# Side-chain choices in a minibinder against a Thermofilaceae protein

A binder at this site faces mixed chemistry: a mostly helical surface where nonpolar side chains lie among acids, bases and backbone groups. Covering nonpolar atoms is generally favorable, but a polar group stripped of water needs a new partner. Which side chains strike that balance here?

The target is a putative phage metallopeptidase domain-containing protein from Thermofilaceae, possibly one domain of it, and the binder has 72 residues. All structures and binding effects described here are inferred by computation, not observed in experiments.

Target sequence: MPKLRYAHACDVEAMAKDIVEKLDMKWIRLEHVRFIRSTGSKSSATARIYGLPKSFQVAFNLPPLYVIEVISEKFDVLPAEKQVEVLVHELLHIPKSFSGGLRPHGKAVNSRVVRRLTEKYLSTLARR

Starting binder sequence: QLPREAREVIERLRRSRGPGLTPLELDLPLRWLRGAVRAGSEEAIRQILGQLKREFPDLTEEDKRIFVEAFR

In silico complex, binder last:
């Protein structure tokens, strides 16, 4: 039976770096965000974001850190435009304070905002 | 601008996928590939090209070389 496995997602990292740059998401400190993929996951999610809890930051003397996981079985089969939309959504959960916490779904993180930002990013293909 | 060889590969791949393919399915991975090439990230290059091969099974090793060279 396949077991849950994780690996670095350097392709997703490249995607996210370009998204952050083109959308000017200045609060995202990419040196403190890492990208992984999972295989064998039972999750119904396409992607997830993890923030390092404050207790771990204090206990281990670590800065705020984030991990974005894509679930390969769900993410890798998406059209590229939908992959962008998924990543925009996860990145929006990172608060402006970059605290290791997550912004909840609501006024700042919802499908309308995600779609608008996704379309903004896609428009940069024509502009350079 | 992309070199002629690279533009010809793009046109062939678009034709091979038929009317259901949007331009973004190739343009986005190629933009990300360019970023990976310029950053010198060999693992990102390999993973992006792997995704391209899965989406476009007709992609050849020569096609991959043409894209990477176009972005240097």
């Amino acid at each position: 039976m396949p077991k849950l496995r994780y690996a670095h997602a350097c392709d997703v990292e490249a995607m996210a770096k370009d998204i952050v740059e083109k959308l000017d998401m200045k609060w995202i400190r990419l040196e403190h965000v890492r990208f992984i993929r999972s295989t064998g996951s039972k999750s119904s999610a396409t992607a997830r974001i993890y923030g390092l809890p404050k207790s771990f930051q204090v206990a281990f003397n670590l800065p705020p850190l984030y991990v974005i996981e894509v679930i390969s079985e769900k993410f890798d089969v998406l059209p590229a435009e939908k992959q962008v939309e998924v990543l925009v959504h996860e990145l929006l959960h990172i608060p402006k304070s970059f605290s290791g916490g997550l912004r909840p779904h609501g006024k700042a993180v919802n499908s309308r905002v995600v779609r608008r930002l996704t379309e903004k990013y896609l428009s940069t293909l024509a502009r350079r | 601008q992309l070199p002629r060889e690279a533009r010809e590969v793009i046109e062939r791949l678009r034709r091979s996928r038929g009317p259901g393919l949007t331009p973004l399915e190739l343009d986005l991975p190629l933009r990300w590939l360019r970023g990976a090439v310029r950053a010198g990230s060999e693992e990102a290059i390999r993973q992006i090209l792997g995704q391209l091969k899965r989406e476009f099974p007709d992609l050849t090793e020569e096609d991959k070389r043409i894209f990477v060279e176009a972005f240097r």

Each mutant makes one substitution in the running best, initially the starting binder, and replaces it only by ranking better.

## 1. Trp32 to Gln

What happens when binder Trp32, in helix 2, becomes glutamine?

Result: The mutant ranks far worse. Tryptophan lies against target Met15, Asp18, Ala80 and Val84 and hydrogen-bonds to Tyr121. With glutamine, the binder cannot be placed reliably. Glutamine can also form hydrogen bonds, so the missing ingredient is probably the broad ring that covers this largely nonpolar patch.

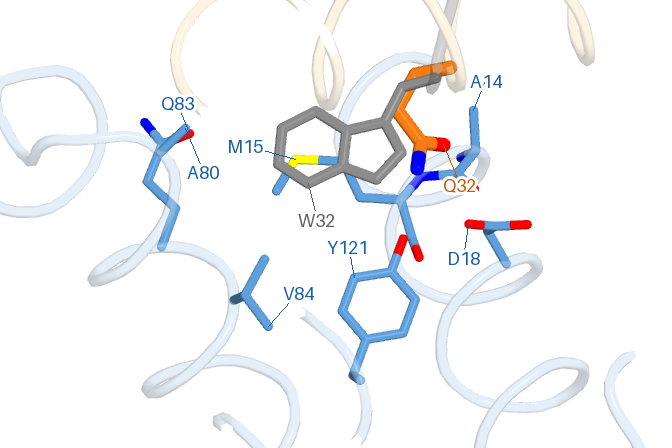
Trp32 to Gln, with the old side chain gray, the new one orange, and target residues including Met15, Val84 and Tyr121 blue. In every panel, a dashed line is a polar contact in that particular model; the description keeps to bonds found in a majority of the models.

## 2. Leu28 to Tyr

How does tyrosine compare with binder Leu28, one turn earlier?

Result: The calculation strongly disfavors it. Leucine nestles among target Ala80, Tyr121, Leu122 and Leu125, whereas the mutant yields no dependable model of the complex. A rigid ring with a polar tip may be too much for this space.

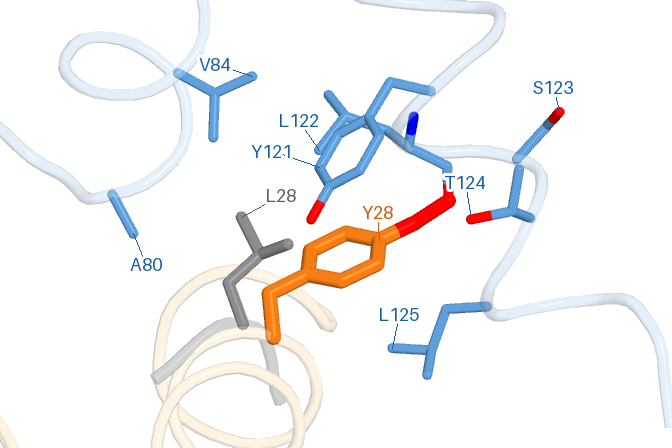
Leu28 to Tyr, beside target Ala80, Tyr121, Leu122 and Leu125.

## 3. Gln51 to Val

What follows from replacing binder Gln51, in helix 3, with valine?

Result: The predicted effect is negative. Glutamine only grazes target Met15, Asp76 and Gln83, and valine makes no lasting contact. Elsewhere, binder Glu25 loses its hydrogen bond to the target Ala80 backbone, while binder Arg31 and Arg54 gain bonds to target Tyr121 and the Asp76 backbone, respectively. These and other shifts point to no single cause.

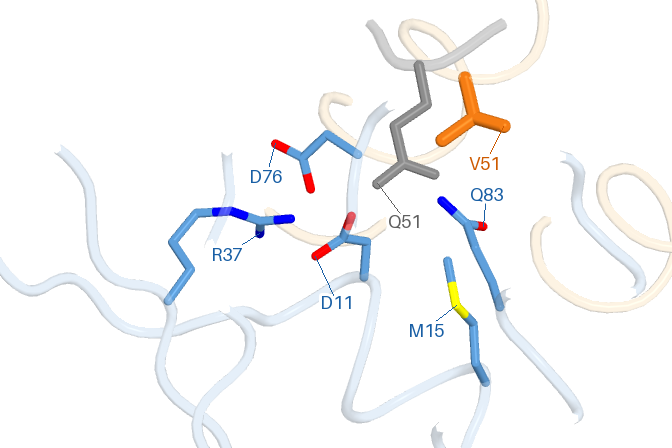
Gln51 to Val, near target Met15, Asp76 and Gln83.

## 4. Arg31 to Gln

How does the design respond when Arg31, in binder helix 2, becomes glutamine?

Result: It ranks far worse. Arginine forms a salt bridge with target Asp18, hydrogen-bonds to the side chain and backbone of Thr124, and rests against Leu125. Glutamine hydrogen-bonds to Asp18 and still meets Leu125, but loses Thr124. The salt bridge and longer reach apparently outweigh any repulsion from nearby target Lys22 and Arg128.

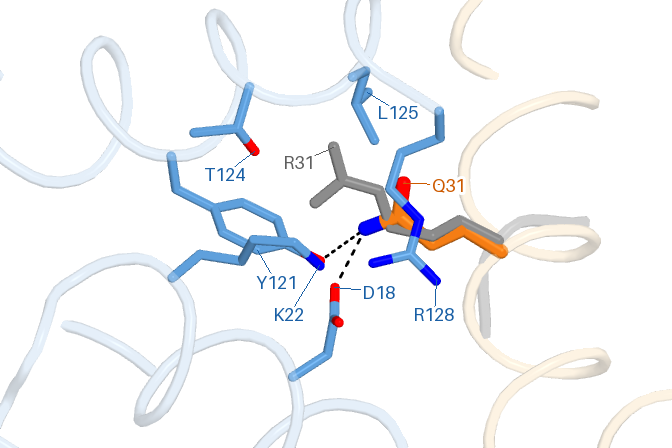
Arg31 to Gln, with target Asp18, Lys22, Thr124 and Leu125.

## 5. Arg31 to Trp

What does tryptophan do in place of the same arginine?

Result: The predicted effect is strongly negative. No trustworthy arrangement of the two proteins emerges, so the new contacts are unknown. Tryptophan offers plenty of surface but no charge to pair with target Asp18, and its bulk may also fit poorly.

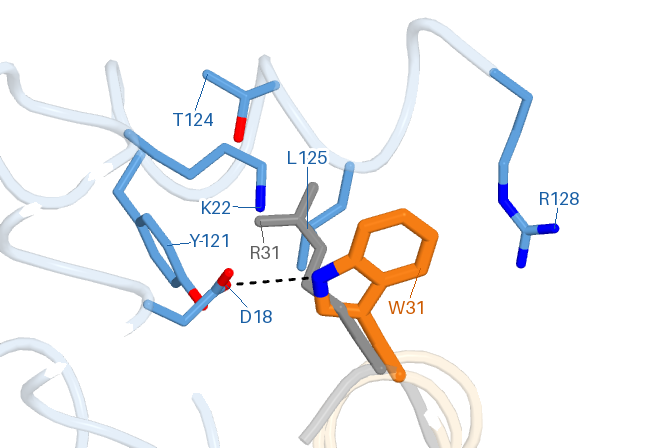
Arg31 to Trp, with target Asp18, Thr124, Leu125 and Arg128.

## 6. Ala44 to Met

How does lengthening binder Ala44, in helix 3, to methionine affect the ranking?

Result: This mutant ranks far worse. Alanine sits against target Cys10, and with methionine the binder's placement becomes uncertain. Where a single methyl group already reaches the target, a longer side chain plausibly pushes the surfaces apart.

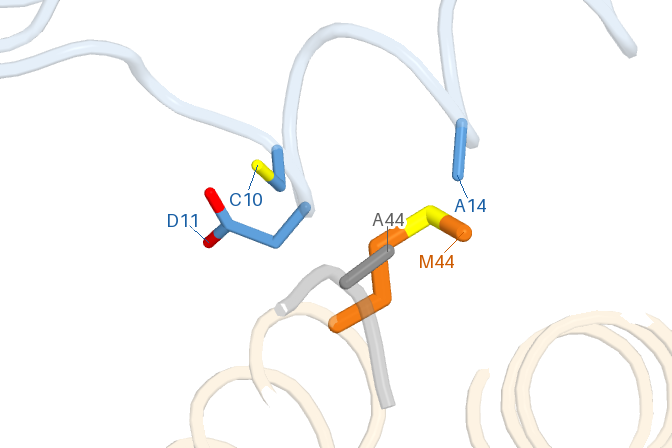
Ala44 to Met, beside target Cys10, Asp11 and Ala14.

## 7. Pro29 to Ala

What comes of exchanging Pro29, within binder helix 2, for alanine?

Result: The ranking is about the same, and proline stays. Proline just brushes target Ala80, and alanine has no consistent partner. Alanine usually suits a helix better, but that preference brings no evident benefit at this marginal contact.

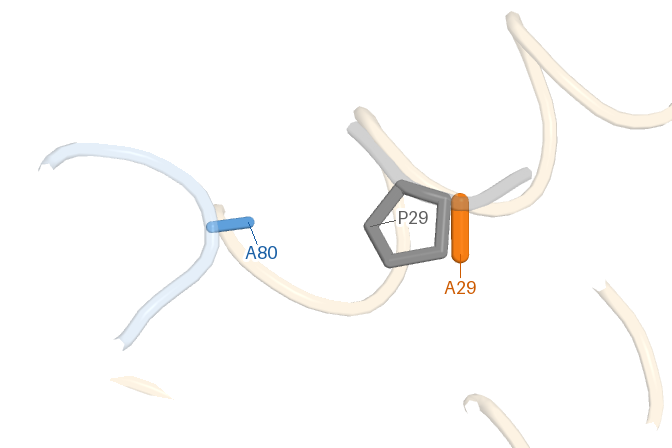
Pro29 to Ala, near target Ala80.

## 8. Glu25 to Asp

What if binder Glu25, in helix 2, is shortened to aspartate?

Result: The calculation favors the substitution, and Asp25 enters the running best. Glutamate leans on target Pro79 and Ala80 and hydrogen-bonds to the Ala80 backbone. Aspartate keeps only the hydrogen bond. With one fewer rotatable bond, it may sacrifice less freedom in making that link.

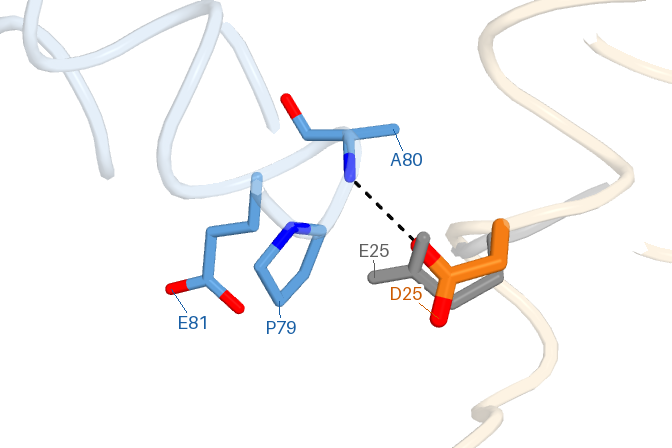
Glu25 to Asp, beside target Pro79, Ala80 and Glu81.

## 9. Gln51 to Tyr

With Asp25 in place, how does tyrosine fare instead of binder Gln51?

Result: It ranks worse. In the running best, glutamine now hydrogen-bonds to target Gln83. Tyrosine merely skims Gln83 and target Asp76, Leu78, Pro79 and Ala80. Glancing contacts seem a poor exchange for a defined polar one.

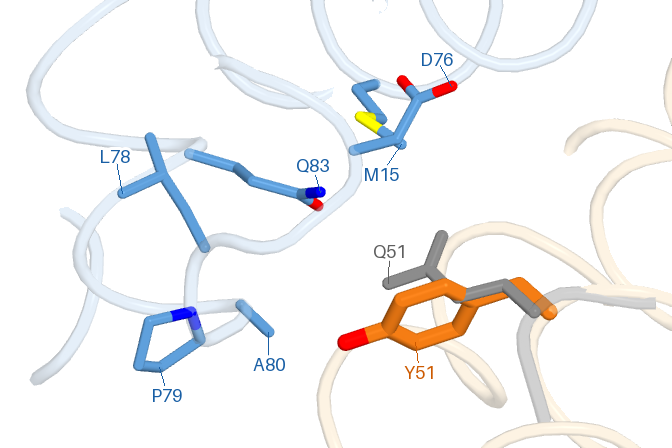
Gln51 to Tyr, near target Asp76, Leu78, Pro79 and Gln83.

## 10. Asp25 to Leu

What is the effect of swapping binder Asp25 for nonpolar leucine?

Result: The mutant is strongly disfavored by the calculation. Leucine meets target Pro79, and binder Pro29 settles against target Ala80, but the hydrogen bond to the Ala80 backbone disappears. The added nonpolar contact apparently cannot compensate.

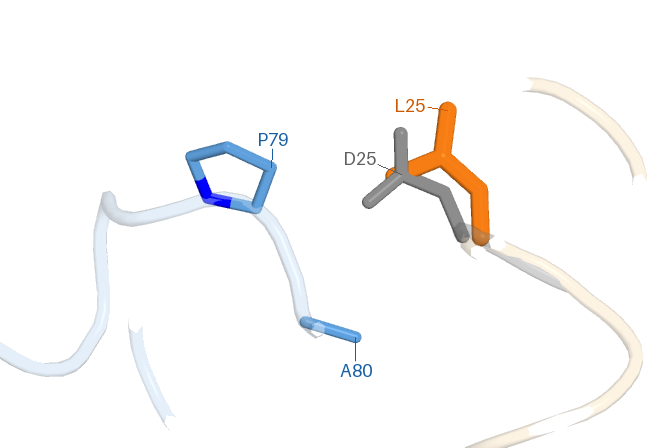
Asp25 to Leu, beside target Pro79 and Ala80.

## 11. Asp25 to Thr

How does small, polar threonine compare with binder Asp25?

Result: It ranks far worse. Threonine holds no stable contact with the target, although binder Leu28 gains one with target Glu81. Both acids tried here bond to the target Ala80 backbone, while leucine and threonine do not, suggesting that a carboxylate is what suits this spot.

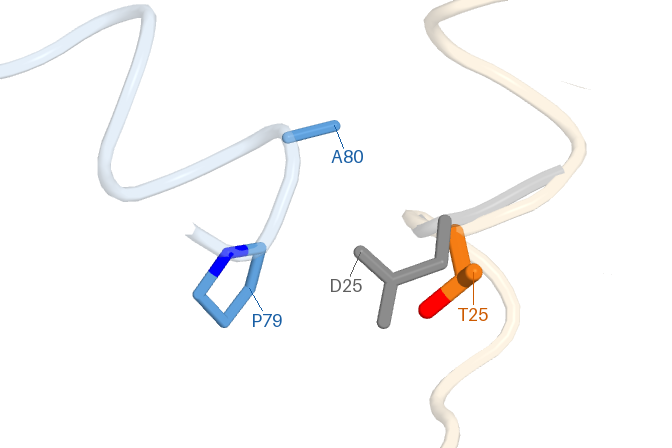
Asp25 to Thr, beside target Pro79 and Ala80.

## 12. Ser41 to Lys

What happens when Ser41, in the binder loop before helix 3, becomes lysine?

Result: The predicted effect is positive, and Lys41 is carried forward with Asp25. Serine lightly touches target Cys10, while lysine has no persistent target contact. Binder Gln47 picks up a contact with Cys10 that the starting design also shows. The benefit may be indirect, as the contacts do not clearly explain it.

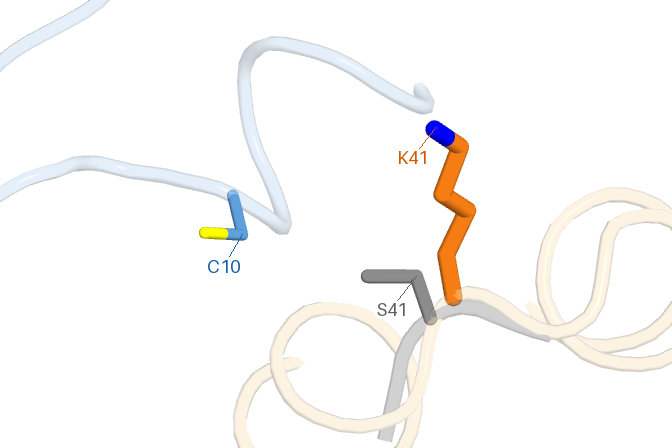
Ser41 to Lys, near target Cys10.

## 13. Gln47 to Asn

What does shortening binder Gln47, in helix 3, to asparagine do?

Result: The design ranks far worse. Glutamine hydrogen-bonds to the backbone of target His8, Cys10 and Asp11. Asparagine still lies against Asp11 but makes none of these bonds. The amide group is the same, so reach and geometry probably account for the difference.

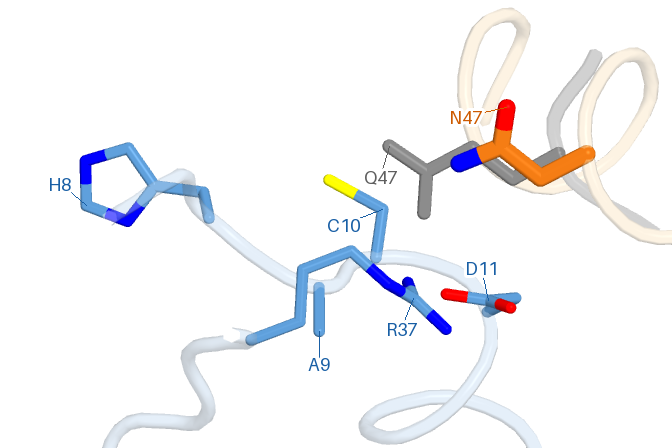
Gln47 to Asn, with target His8, Cys10 and Asp11.

## 14. Arg31 to Lys

How does lysine, also positively charged, perform in place of binder Arg31?

Result: The calculation disfavors it. Lysine retains the salt bridge to target Asp18 and the contact with Leu125, but drops the hydrogen bond to Thr124. Binder Leu28 also loses touch with target Tyr121. The penalty is milder than those for glutamine and tryptophan, suggesting that charge does part of the job and arginine's branched, hydrogen-bonding tip adds to it.

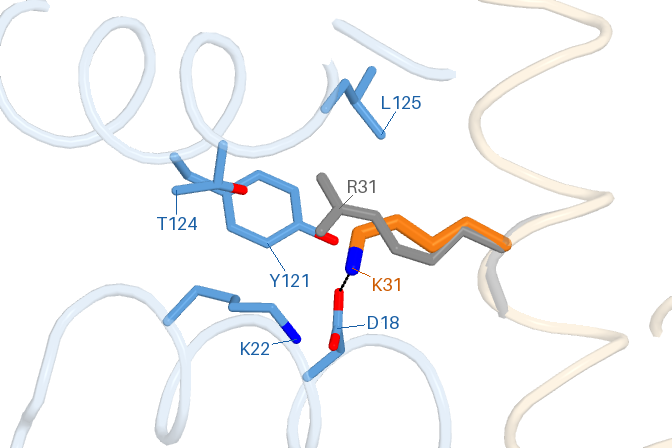
Arg31 to Lys, with target Asp18, Lys22, Thr124 and Leu125.

## 15. Leu28 to Lys

What if lysine replaces binder Leu28 instead?

Result: The predicted effect is large and negative. Leucine's seat among target Ala80, Tyr121, Leu122 and Leu125 is mostly nonpolar, and the mutant finds no convincing bound position. Burying a charge there is probably costly. Together with the tyrosine mutant, this suggests a preference for a medium-sized hydrocarbon side chain.

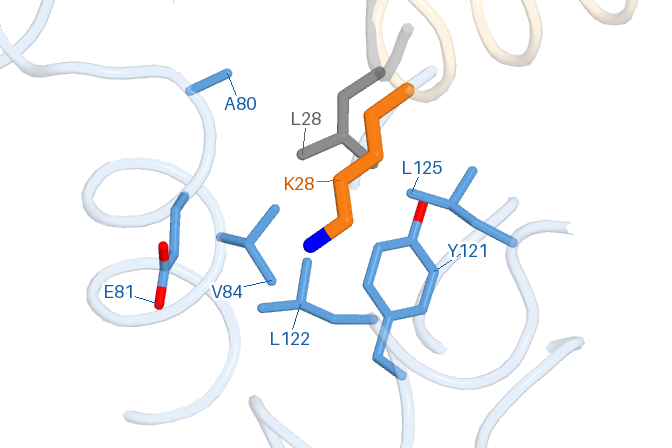
Leu28 to Lys, with the mutant superimposed on the earlier design's pose, near target Ala80, Tyr121, Leu122 and Leu125.

## 16. Leu24 to Glu

How is the ranking affected when Leu24, early in binder helix 2, becomes glutamate?

Result: The mutant ranks far worse. Leucine lies against target Glu81 and Leu122. Glutamate contacts target Leu125 instead and brings its negative charge close to Glu81. Repulsion and lost nonpolar contact likely outweigh the gains elsewhere, which include a hydrogen bond from binder Arg31 to target Tyr121.

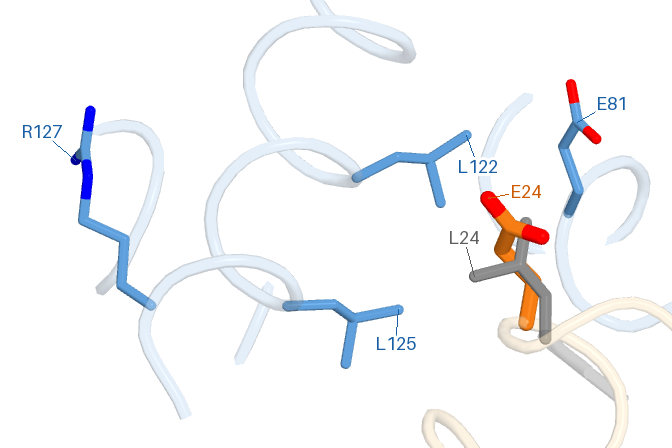
Leu24 to Glu, beside target Glu81, Leu122 and Leu125.

## 17. Gln47 to Tyr

What follows when binder Gln47 is exchanged for tyrosine?

Result: The calculation strongly disfavors the change. The ring rests against target Asp11 and Arg37, but the hydrogen bonds to the backbone of His8, Cys10 and Asp11 are gone. Asparagine loses the same bonds, which supports the inference that they are glutamine's main contribution.

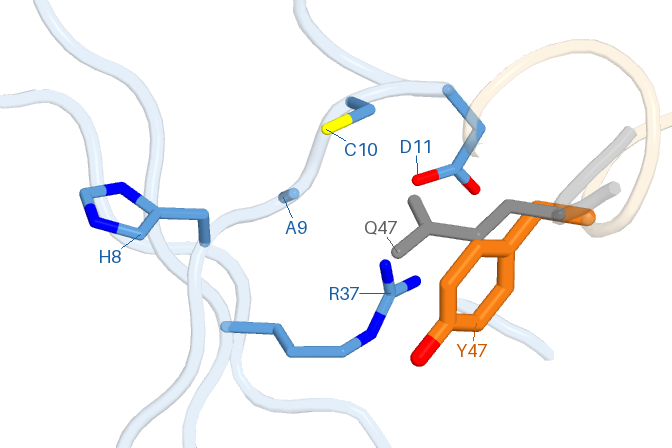
Gln47 to Tyr, with target His8, Cys10, Asp11 and Arg37.

## 18. Gly20 to Arg

What does arginine do in place of Gly20, in the binder loop before helix 2?

Result: The predicted effect is neutral, and glycine is retained. Neither residue engages the target in a sustained way. Added positive charge this far from the interface seems to matter little.

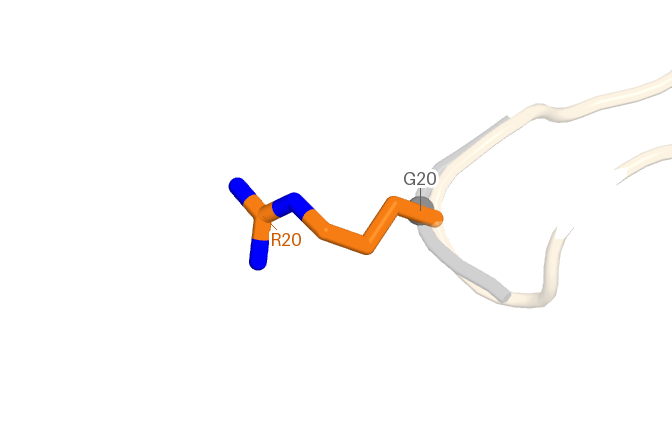
Gly20 to Arg, with no target residue near enough to be drawn.

## 19. Glu55 to Arg

What happens when binder Glu55, in helix 3, reverses its charge to become arginine?

Result: The mutant ranks better and becomes the running best. Glutamate has no regular target partner, whereas arginine hydrogen-bonds to target Gln83 and the Leu78 backbone and lies against Ala80. Binder Gln51 also gains a hydrogen bond to target Asp11, while binder Arg31 loses some contact with target Asp18 but keeps the salt bridge. Arginine's length and hydrogen-bond donors probably let it reach oxygen atoms that glutamate cannot use.

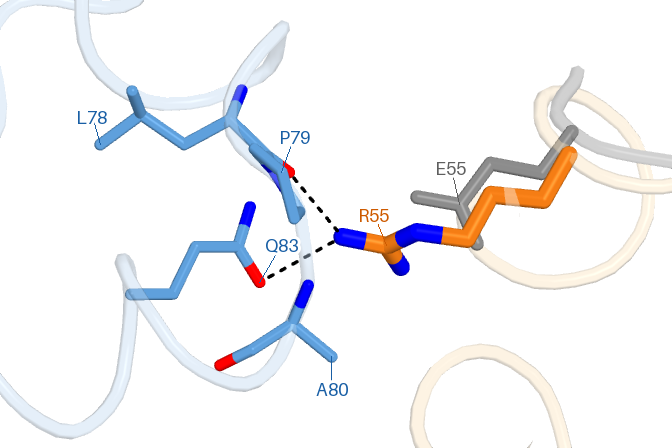
Glu55 to Arg, beside target Leu78, Pro79, Ala80 and Gln83.

## What the target asks of a binder

The best design overall carries Glu25 to Asp, Ser41 to Lys and Glu55 to Arg. It ranks far better than the start, and its interface is predicted with confidence.

Final binder sequence: QLPREAREVIERLRRSRGPGLTPLDLDLPLRWLRGAVRAGKEEAIRQILGQLKRRFPDLTEEDKRIFVEAFR

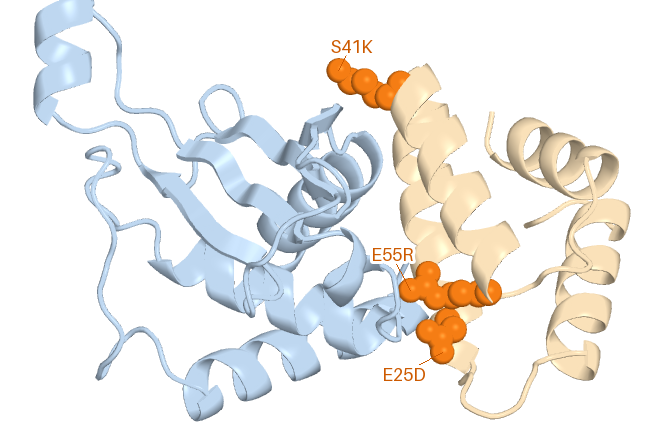
The whole final complex, with the target pale blue, the binder pale orange and the side chains that differ from the start as orange spheres.

The predictions favor a nonpolar center on binder helix 2. Leu24 and Leu28 cover the surface around target Leu122, and the ring of binder Trp32 spans target Met15, Ala80 and Val84 while hydrogen-bonding to Tyr121. On helix 3, they favor small Ala44 against target Cys10. Binder Glu43 and Ile48 also touch the target nearby, though no mutant tests them.

Around this center, the calculation prefers polar side chains of particular lengths. Binder Asp25 meets the backbone of target Ala80, binder Arg31 links target Asp18 and Thr124, and binder Gln47 reaches the target backbone at His8, Cys10 and Asp11. Glutamine is preferred at binder position 51, and arginine at 55 extends the interface to target Leu78 and Gln83. Binder Lys41 is favored too, for unclear reasons.

The predictions argue against an acid at binder position 24, lysine or tyrosine at 28, loss of the ring at 32 and a long side chain at 44. They also disfavor giving up hydrogen bonds at 25, 31 or 47, even for a chemically similar residue or for new nonpolar contact.